Designing a nanobody against Sphingobium arginine deiminase

An arginine on a loop of Sphingobium arginine deiminase marks this site. The starting nanobody meets it with acidic side chains from CDR3, a loop that also lies along a neighbouring target helix, while CDR1 reaches the target's C-terminal tail. All structures and binding outcomes here are computed predictions, and none has been measured.

Target sequence: MTLDPADMKAFDACARIVTLASLHMDANDADALVRLFTEDLEFVRPSTYPDVAIRGRAELHAAIAERDRHMVSRHIASNIAPYRVSADRIVVKSYFTHFRGWRDIGSDEPIPITETLRSMGEYEDHLVCADGEWLIARRVAKFLFGGL

Starting nanobody: QVQLVESGGGLVQAGGSLRLSCAVSGRTDFLYFVGWFRQAPGKEREFVAGILLRRGTTYVADSAKGRFTISRDNAKNSVYLQMDSLKPEDTALYYCAASDWFSKSLLVLGRLMDYWGQGTQVTVSS

The two are predicted to dock like this:
């Protein structure tokens, strides 16, 4: 089976964006994070209520920039699988494994594993291409292990 | 599955006090934040006060500062809102809500809530 070189380049770019989103979120780099999404983004959080979604860059920025910094969070993206839908649309499915723990601001002591919460789930990311740039227009997150 | 059951609402005279309770049950090990929101007729739902369950840090909206206090009782898996110096403007349906994430930004805080209770009515008469 032979992949089109243009598909390979687009798939690599979209997979990188999914990985960077996790890194920027965990680094609390709200400016960098929102730049990976469209301005009218929709991020559907794992929740039991319909319409629980972060909408637009301003809300996503606020969710990260103003969060409690005592929480240490790491989202590990894995099994990242891009699928072409059209010339300007790619869907990326991936797993996330999420570790979180708490420590004092400025501490560099490793958090004991016994004091961490762990969850795992799936992302479905719908990316669109505009002016040669791939951006996440919609992210749907769903817990499979742990979490709410 | 998390369930939130509010209680303690009622009718009270202006200047009086009331204590709301939110009983939290179910899978609570991932809960991080519990907050109180309120909605008066014809108005948008607004944040009142909240607490980070692990650290006990509290947040109180400007309209309630100095009058309302939020606390928790780990043994009873309950969160309380003590409301003192009540005003007619505090009349609303009060909701308990919970989430595994917290931002203090009022722009997004309500959208971060994963579970909501049914609400308890508070009525403050003149």
């Amino acid at each position: 089976m032979t992949l089109d070189p243009a598909d390979m380049k687009a798939f690599d770019a979209c997979a990188r964006i999914v990985t960077l989103a996790s890194l920027h979120m965990d680094a609390n780099d709200a400016d960098a994070l929102v730049r990976l999404f469209t301005e009218d983004l929709e991020f559907v959080r794992p929740s039991t209520y319909p319409d629980v979604a972060i909408r637009g860059r301003a809300e996503l920025h606020a969710a990260i920039a103003e969060r409690d910094r005592h929480m240490v969070s790491r989202h590990i993206a894995s099994n990242i699988a891009p699928y072409r839908v059209s010339a300007d649309r790619i869907v990326v499915k991936s797993y996330f494994t999420h570790f979180r723990g708490w420590r004092d601001i400025g501490s560099d002591e490793p958090i004991p594993i016994t004091e961490t919460l762990r969850s795992m789930g799936e992302y479905e990311d719908h990316l669109v291409c505009a002016d040669g740039e791939w951006l996440i227009a919609r992210r749907v997150a769903k817990f499979l292990f742990g979490g709410l | 599955q998390v369930q939130l059951v509010e209680s303690g609402g009622g009718l009270v005279q202006a200047g009086g006090s009331l204590r709301l309770s939110c009983a939290v049950s179910g899978r609570t090990d991932f809960l991080y934040f519990v907050g109180w929101f309120r909605q008066a007729p014809g108005k948008e739902r607004e944040f009142v006060a909240g607490i980070l369950l692990r650290r006990g840090t509290t947040y109180v909206a400007d309209s309630a500062k100095g009058r309302f206090t939020i606390s928790r009782d780990n043994a009873k898996n309950s969160v309380y809102l003590q409301m003192d110096s009540l005003k007619p403007e505090d009349t609303a349906l009060y909701y308990c809500a919970a989430s595994d994430w917290f931002s203090k930004s009022l722009l997004v805080l309500g959208r971060l809530m994963d579970y909501w209770g049914q609400g308890t009515q508070v009525t403050v008469s003149s």

Numbering runs sequentially along each chain rather than by an antibody scheme. Mutations are always in the binder, and residues written like Arg45 are the target's unless marked otherwise. The baseline is the best design so far.

The first design changes serine 103 to glycine and leucine 107 to asparagine, both in CDR3. The serine hydrogen-bonds to the Ala62 backbone, and the leucine rests on Ala58 and Glu59. Versus the baseline, the pair is predicted to bind worse. Glycine only grazes Glu66 and Arg67, and asparagine finds no steady partner, so the loop probably loses some grip on the helix.

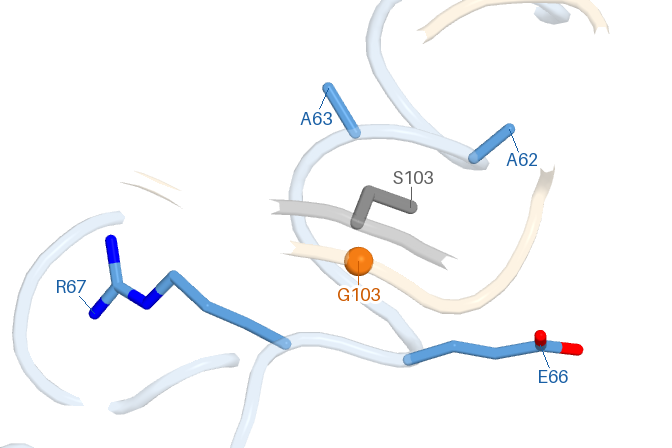
Serine 103 to glycine beside Ala62, Ala63, Glu66 and Arg67, with the old side chain gray, the new one orange and target residues blue. The close-ups each come from a single predicted structure, whose polar contacts are dashed; some don't hold up in repeat predictions, and the text doesn't count them.

Next come aspartate 29 to leucine in CDR1, with leucine 107 to arginine, glycine 110 to leucine and methionine 113 to isoleucine in CDR3. Of the old residues, only leucine 107 makes substantial contact, on the helix. With these mutations, the binder is expected to bind far less tightly. No reliable pose emerges, so contacts cannot identify the cause.

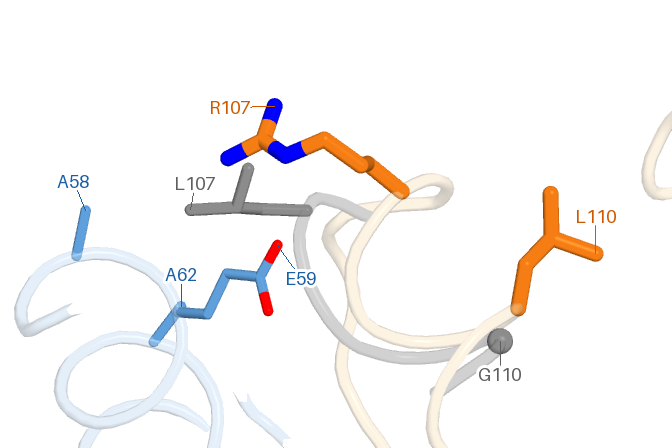
Leucine 107 to arginine and glycine 110 to leucine near Ala58, Glu59 and Ala62.

The third design combines tyrosine 32 to leucine, arginine 54 to glutamate, phenylalanine 102 to tyrosine and serine 103 to glutamine. The tyrosine, in CDR1, hydrogen-bonds to Asp68 and Trp102, and the arginine, in CDR2, lies against Trp102. The phenylalanine brushes Arg67 and Asp68, while the serine holds the helix. The combination greatly weakens predicted binding. Again the model cannot place the binder confidently, and no single mutation can be blamed.

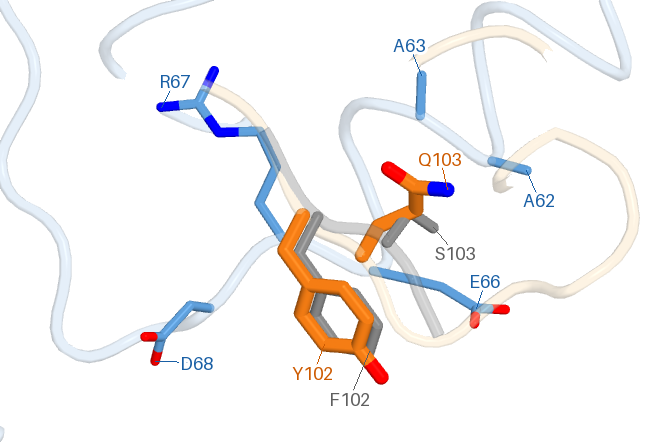
Serine 103 to glutamine and phenylalanine 102 to tyrosine near Ala62, Ala63, Glu66, Arg67 and Asp68.

Serine 103 to glycine returns, now with tyrosine 115 to valine, which replaces a CDR3 ring lying on Thr48 and Leu148. Versus the baseline, this design is predicted to bind about equally well, and the baseline stays. Neither new residue makes appreciable contact. Both old side chains therefore look dispensable, which points tentatively to leucine 107 as the costly loss in the first design.

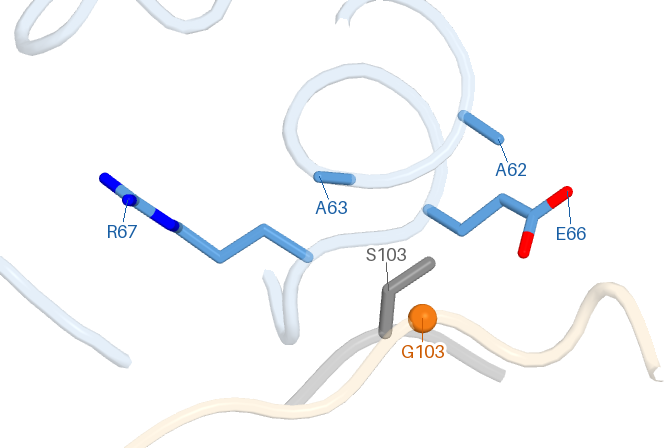
Serine 103 to glycine alongside Ala62, Ala63, Glu66 and Arg67.

The fifth design changes aspartate 29 to tyrosine, tyrosine 32 to glutamate, arginine 55 to tyrosine and tyrosine 115 to aspartate. The aspartate barely reaches Leu117, and the CDR2 arginine hydrogen-bonds to His70. The old tyrosines contact Asp68 and Trp102, and Thr48 and Leu148, respectively. With these mutations, the binder is expected to bind more tightly, and all are carried forward.

The binder's Tyr29 now covers Leu117, Gly146 and Gly147 and hydrogen-bonds to the Arg118 backbone. Its Glu32 forms a salt bridge with Arg100, its Tyr55 lies on His70 and Trp102 and bonds to Asp104, and its Asp115 has no steady partner. Added ring packing and charge pairing are both plausible contributors.

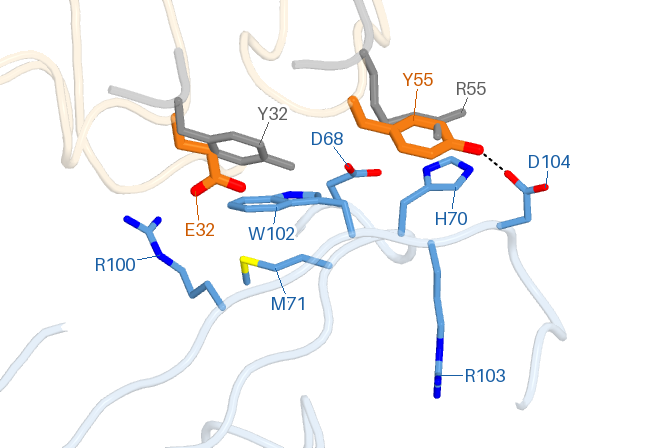
Arginine 55 to tyrosine and tyrosine 32 to glutamate among Asp68, His70, Arg100, Trp102 and Asp104.

The following design makes tyrosine 29 to methionine, arginine 54 to isoleucine, serine 99 to aspartate and serine 105 to arginine. The tyrosine holds the Arg118 backbone, the arginine touches Trp102 and Leu117, and the CDR3 serines skim Arg45 and the helix, respectively. Together the mutations sharply weaken predicted binding. Without a dependable pose, the reason remains open.

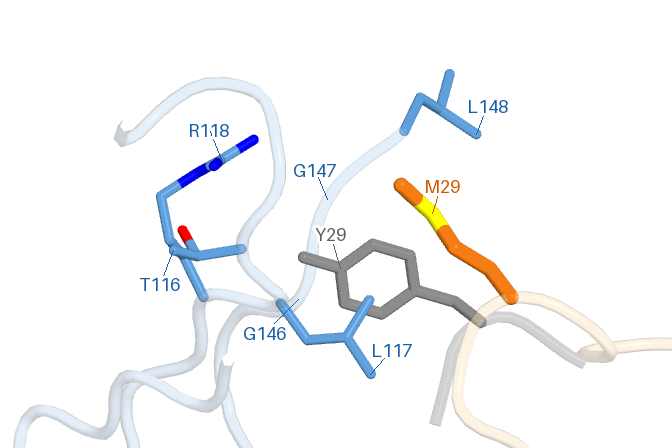
Tyrosine 29 to methionine, laid onto the baseline pose, near Leu117, Arg118, Gly146 and Gly147.

Tyrosine 29 to methionine is then paired with serine 103 to asparagine, at a position that now only brushes the helix. Versus the baseline, the pair is predicted to bind far worse. Asparagine gains packing and a hydrogen bond to the Ala62 backbone, but methionine keeps only Gly146. Losing the tyrosine's contacts with Leu117 and Arg118 is the likelier cause.

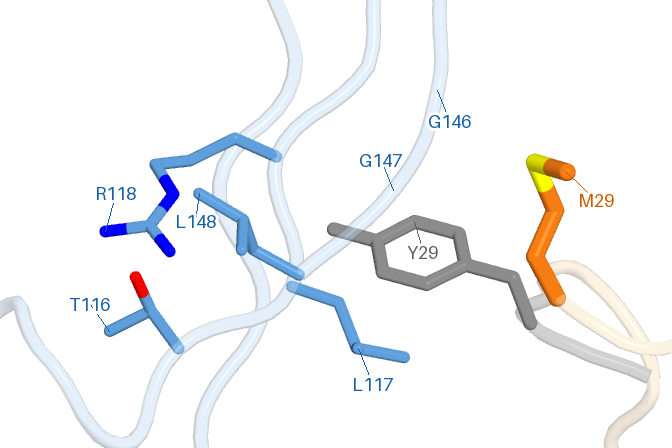
Tyrosine 29 to methionine beside Leu117, Arg118, Gly146 and Gly147.

The eighth design changes arginine 54 to glutamate and glycine 110 to glutamate. The arginine lies on Trp102 and Leu117, while the glycine has no steady contact. With this pair, the binder is expected to bind more tightly, and it becomes the baseline. The binder's Glu54 still touches Trp102, its Glu110 has no lasting partner, and its Ser99 gains a hydrogen bond to Arg45. These contacts explain little, though added negative charge may suit an arginine-rich site.

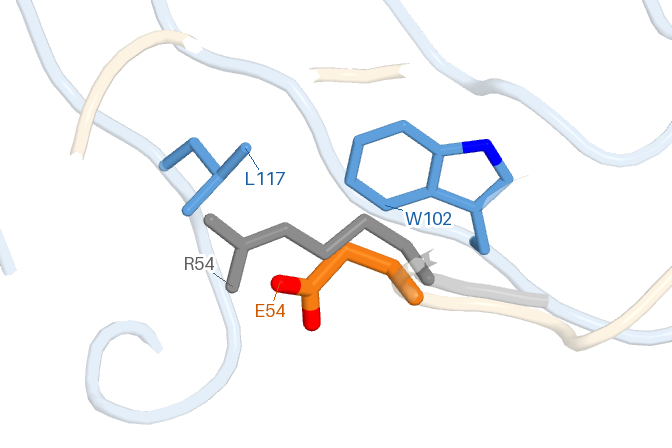
Arginine 54 to glutamate next to Trp102 and Leu117.

Next are serine 105 to leucine and arginine 111 to serine, in CDR3. The serine touches Glu66, and the arginine forms a salt bridge with Glu59 and bonds to the Ala53 backbone. The pair weakens predicted binding. Leucine spreads over Glu59, Ala62 and Ala63, but the new serine reaches nothing, and the binder's Trp101 slips off Phe43 and Ile54. The extra helix packing apparently cannot repay those losses.

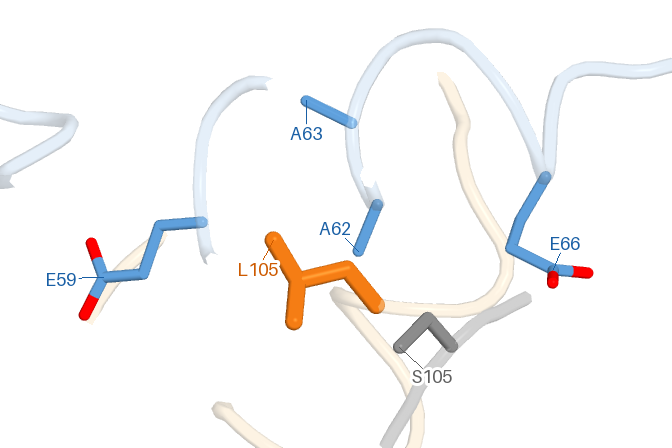
Serine 105 to leucine against Glu59, Ala62, Ala63 and Glu66.

The tenth design combines phenylalanine 30 to glutamate, aspartate 100 to glycine, leucine 107 to threonine and arginine 111 to histidine. The phenylalanine sits on Ser119, Phe143 and Gly146, the aspartate engages Arg45 and Ser47, and the other two grip the helix. Versus the baseline, it is predicted to bind far worse. Glutamate pairs with Arg100 and histidine hydrogen-bonds to Glu59, but glycine gives up the Arg45 salt bridge and threonine barely reaches Ala62. These losses probably outweigh the new pairing.

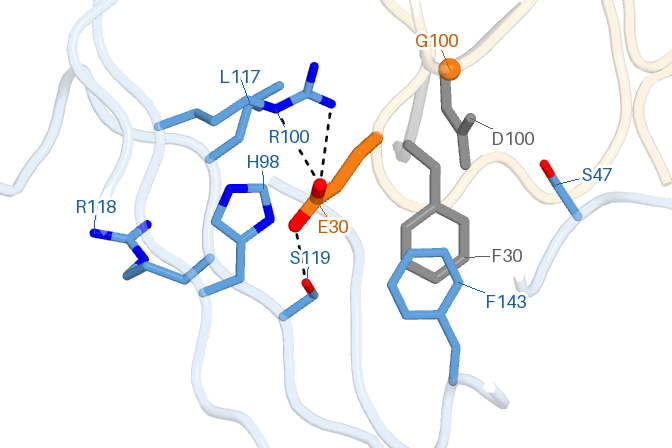
Phenylalanine 30 to glutamate and aspartate 100 to glycine near Ser47, Arg100, Ser119 and Phe143.

Then come phenylalanine 30 to glycine and tyrosine 55 to threonine. The first ring lies on Ser119, Phe143 and Gly146, and the second on His70, Trp102 and Arg103, with a bond to Asp104. With both mutations, the binder is expected to bind more tightly, and they are kept. Glycine retains the backbone hydrogen bond to Arg100, threonine still touches His70, and the binder's Leu31 and Asp100 regain Leu148. Less bulk may let the loops settle against the tail, though neither mutation is tested alone.

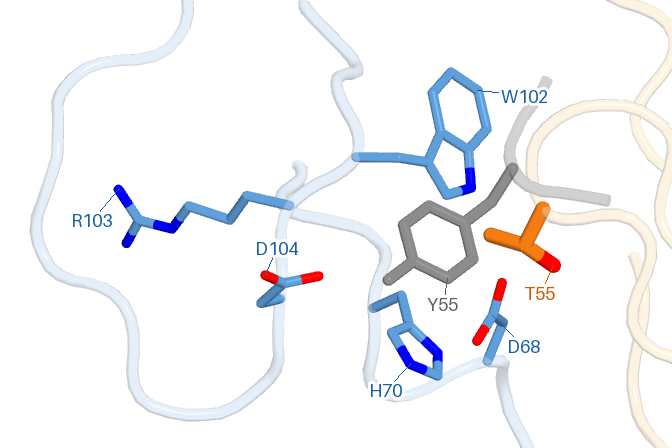
Tyrosine 55 to threonine near His70, Trp102, Arg103 and Asp104.

The twelfth design changes tyrosine 29 to asparagine and lysine 104 to leucine. The tyrosine still holds Leu117 and Arg118, and the CDR3 lysine rests on Glu66 and bonds to it backbone to backbone. The pair greatly weakens predicted binding. Leucine keeps that bond but loses the packing, while asparagine merely grazes Gly147 and Leu148. Asparagine is probably too short to stand in for tyrosine.

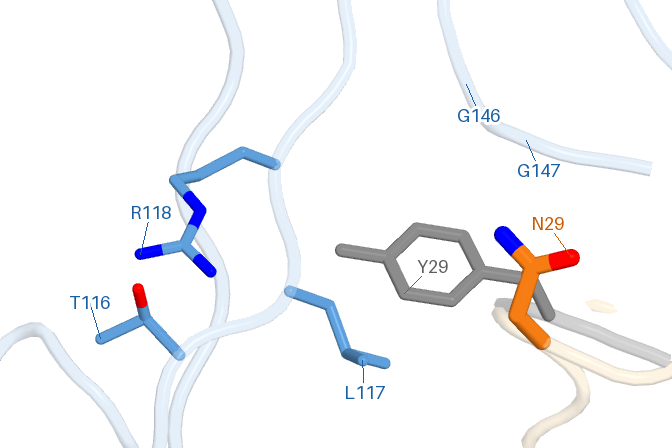
Tyrosine 29 to asparagine near Leu117, Arg118, Gly146 and Gly147.

Tyrosine 29 to glutamine comes with aspartate 100 to phenylalanine, replacing the partner of Leu117 and Arg118 and a partner of Arg45, Ser47 and Leu148. Versus the baseline, this design is predicted to bind worse. Glutamine only skims the tail, and phenylalanine keeps just the backbone bond to Arg100. A ring cannot supply a carboxylate's salt bridge, but either mutation could account for the decline.

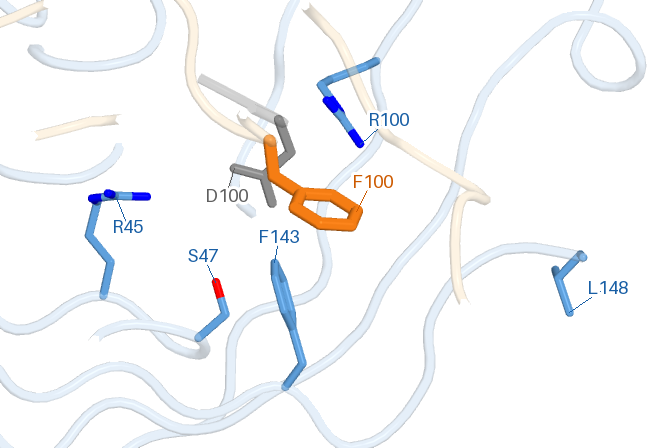
Aspartate 100 to phenylalanine among Arg45, Ser47, Arg100, Phe143 and Leu148.

The next design restores starting residues through glutamate 54 to arginine and aspartate 115 to tyrosine. The glutamate touches Trp102, and the aspartate has no steady contact. With these reversions, the binder is expected to bind less tightly. Arginine regains Leu117 and tyrosine brushes Ser47, while the binder's Asp100 leaves Leu148. So small a contact change again suggests that overall charge matters.

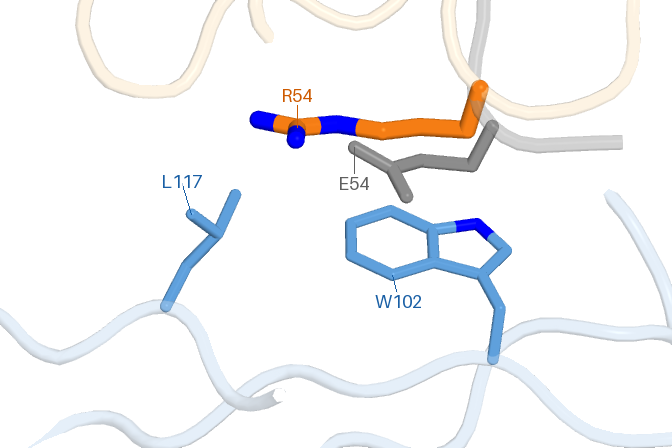
Glutamate 54 to arginine beside Trp102 and Leu117.

Another design combines tyrosine 29 to tryptophan with arginine 111 to glutamate, leucine 112 to methionine and aspartate 114 to leucine. Besides the tyrosine's hold on Arg118, this involves the Glu59 salt bridge, the leucine's packing on Arg45 and Ile54, and the aspartate's bonds to Arg45 and Ser47. The set severely weakens predicted binding. Tryptophan packs broadly around Phe143 but lacks the Arg118 bond, and methionine keeps Ile54. Glutamate faces the like-charged Glu59 and the new leucine cannot pair with Arg45, so broken charge pairing is a likely contributor.

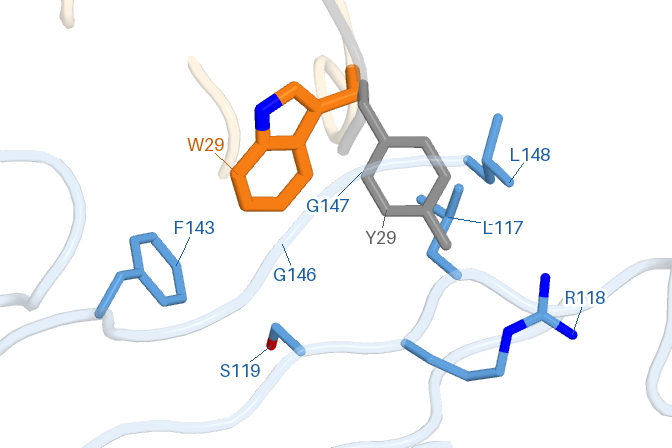
Tyrosine 29 to tryptophan near Leu117, Arg118, Ser119, Phe143 and Gly146.

The sixteenth design makes tyrosine 29 to phenylalanine, glutamate 54 to arginine, threonine 55 to glycine and valine 108 to threonine. The old residues contact, in order, Leu117 and Arg118, Trp102, His70, and the helix at Glu59, Ala62 and Ala63. Versus the baseline, it is predicted to bind far worse. The pose shifts, arginine stays on Trp102, and glycine and the new threonine lose contact. Phenylalanine packs widely but has no hydroxyl for Arg118, which may compound the loss on the helix.

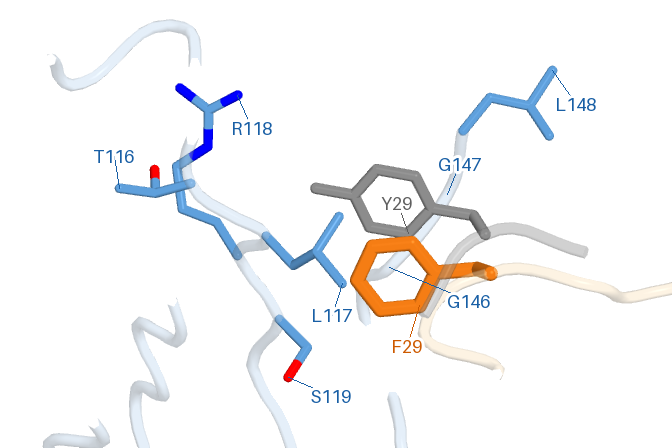
Tyrosine 29 to phenylalanine among Leu117, Arg118, Ser119, Gly146 and Leu148.

The best design overall is the eleventh, which has a confidently modelled interface and is predicted to bind far better than the start. It carries the binder mutations that give Tyr29, Gly30, Glu32, Glu54, Thr55, Glu110 and Asp115.

Final nanobody: QVQLVESGGGLVQAGGSLRLSCAVSGRTYGLEFVGWFRQAPGKEREFVAGILLETGTTYVADSAKGRFTISRDNAKNSVYLQMDSLKPEDTALYYCAASDWFSKSLLVLERLMDDWGQGTQVTVSS

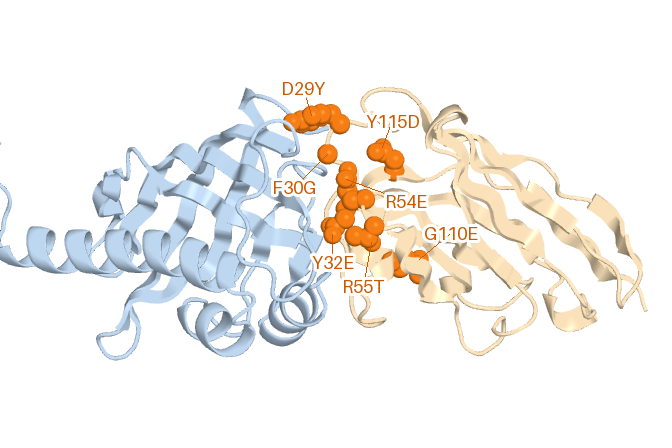
The final complex, with the target pale blue, the binder pale orange and side chains that differ from the start as orange spheres.

The predictions favor a CDR3 that surrounds Arg45, with aspartates at binder positions 100 and 114 for salt bridges and leucine at 112 for packing. The binder's Trp101, never mutated, nestles against Phe43, Ile54 and Ile64. Along the helix, they favor nonpolar leucine at 107 and valine at 108, with arginine at 111 opposite Glu59. In CDR1 they favor tyrosine at 29, which both covers Leu117 and bonds to the Arg118 backbone. Small residues at 30 and 55 and acids at 32, 54, 110 and 115 accompany the predicted gains, although Glu32 ends up near Asp68 without its earlier salt bridge.

The predictions argue against replacing the binder's Tyr29, even with another aromatic, removing the acids at Arg45, putting polar residues at 107 or 108, or setting an acid opposite Glu59. Every design changes several residues, so each preference is an inference from combinations.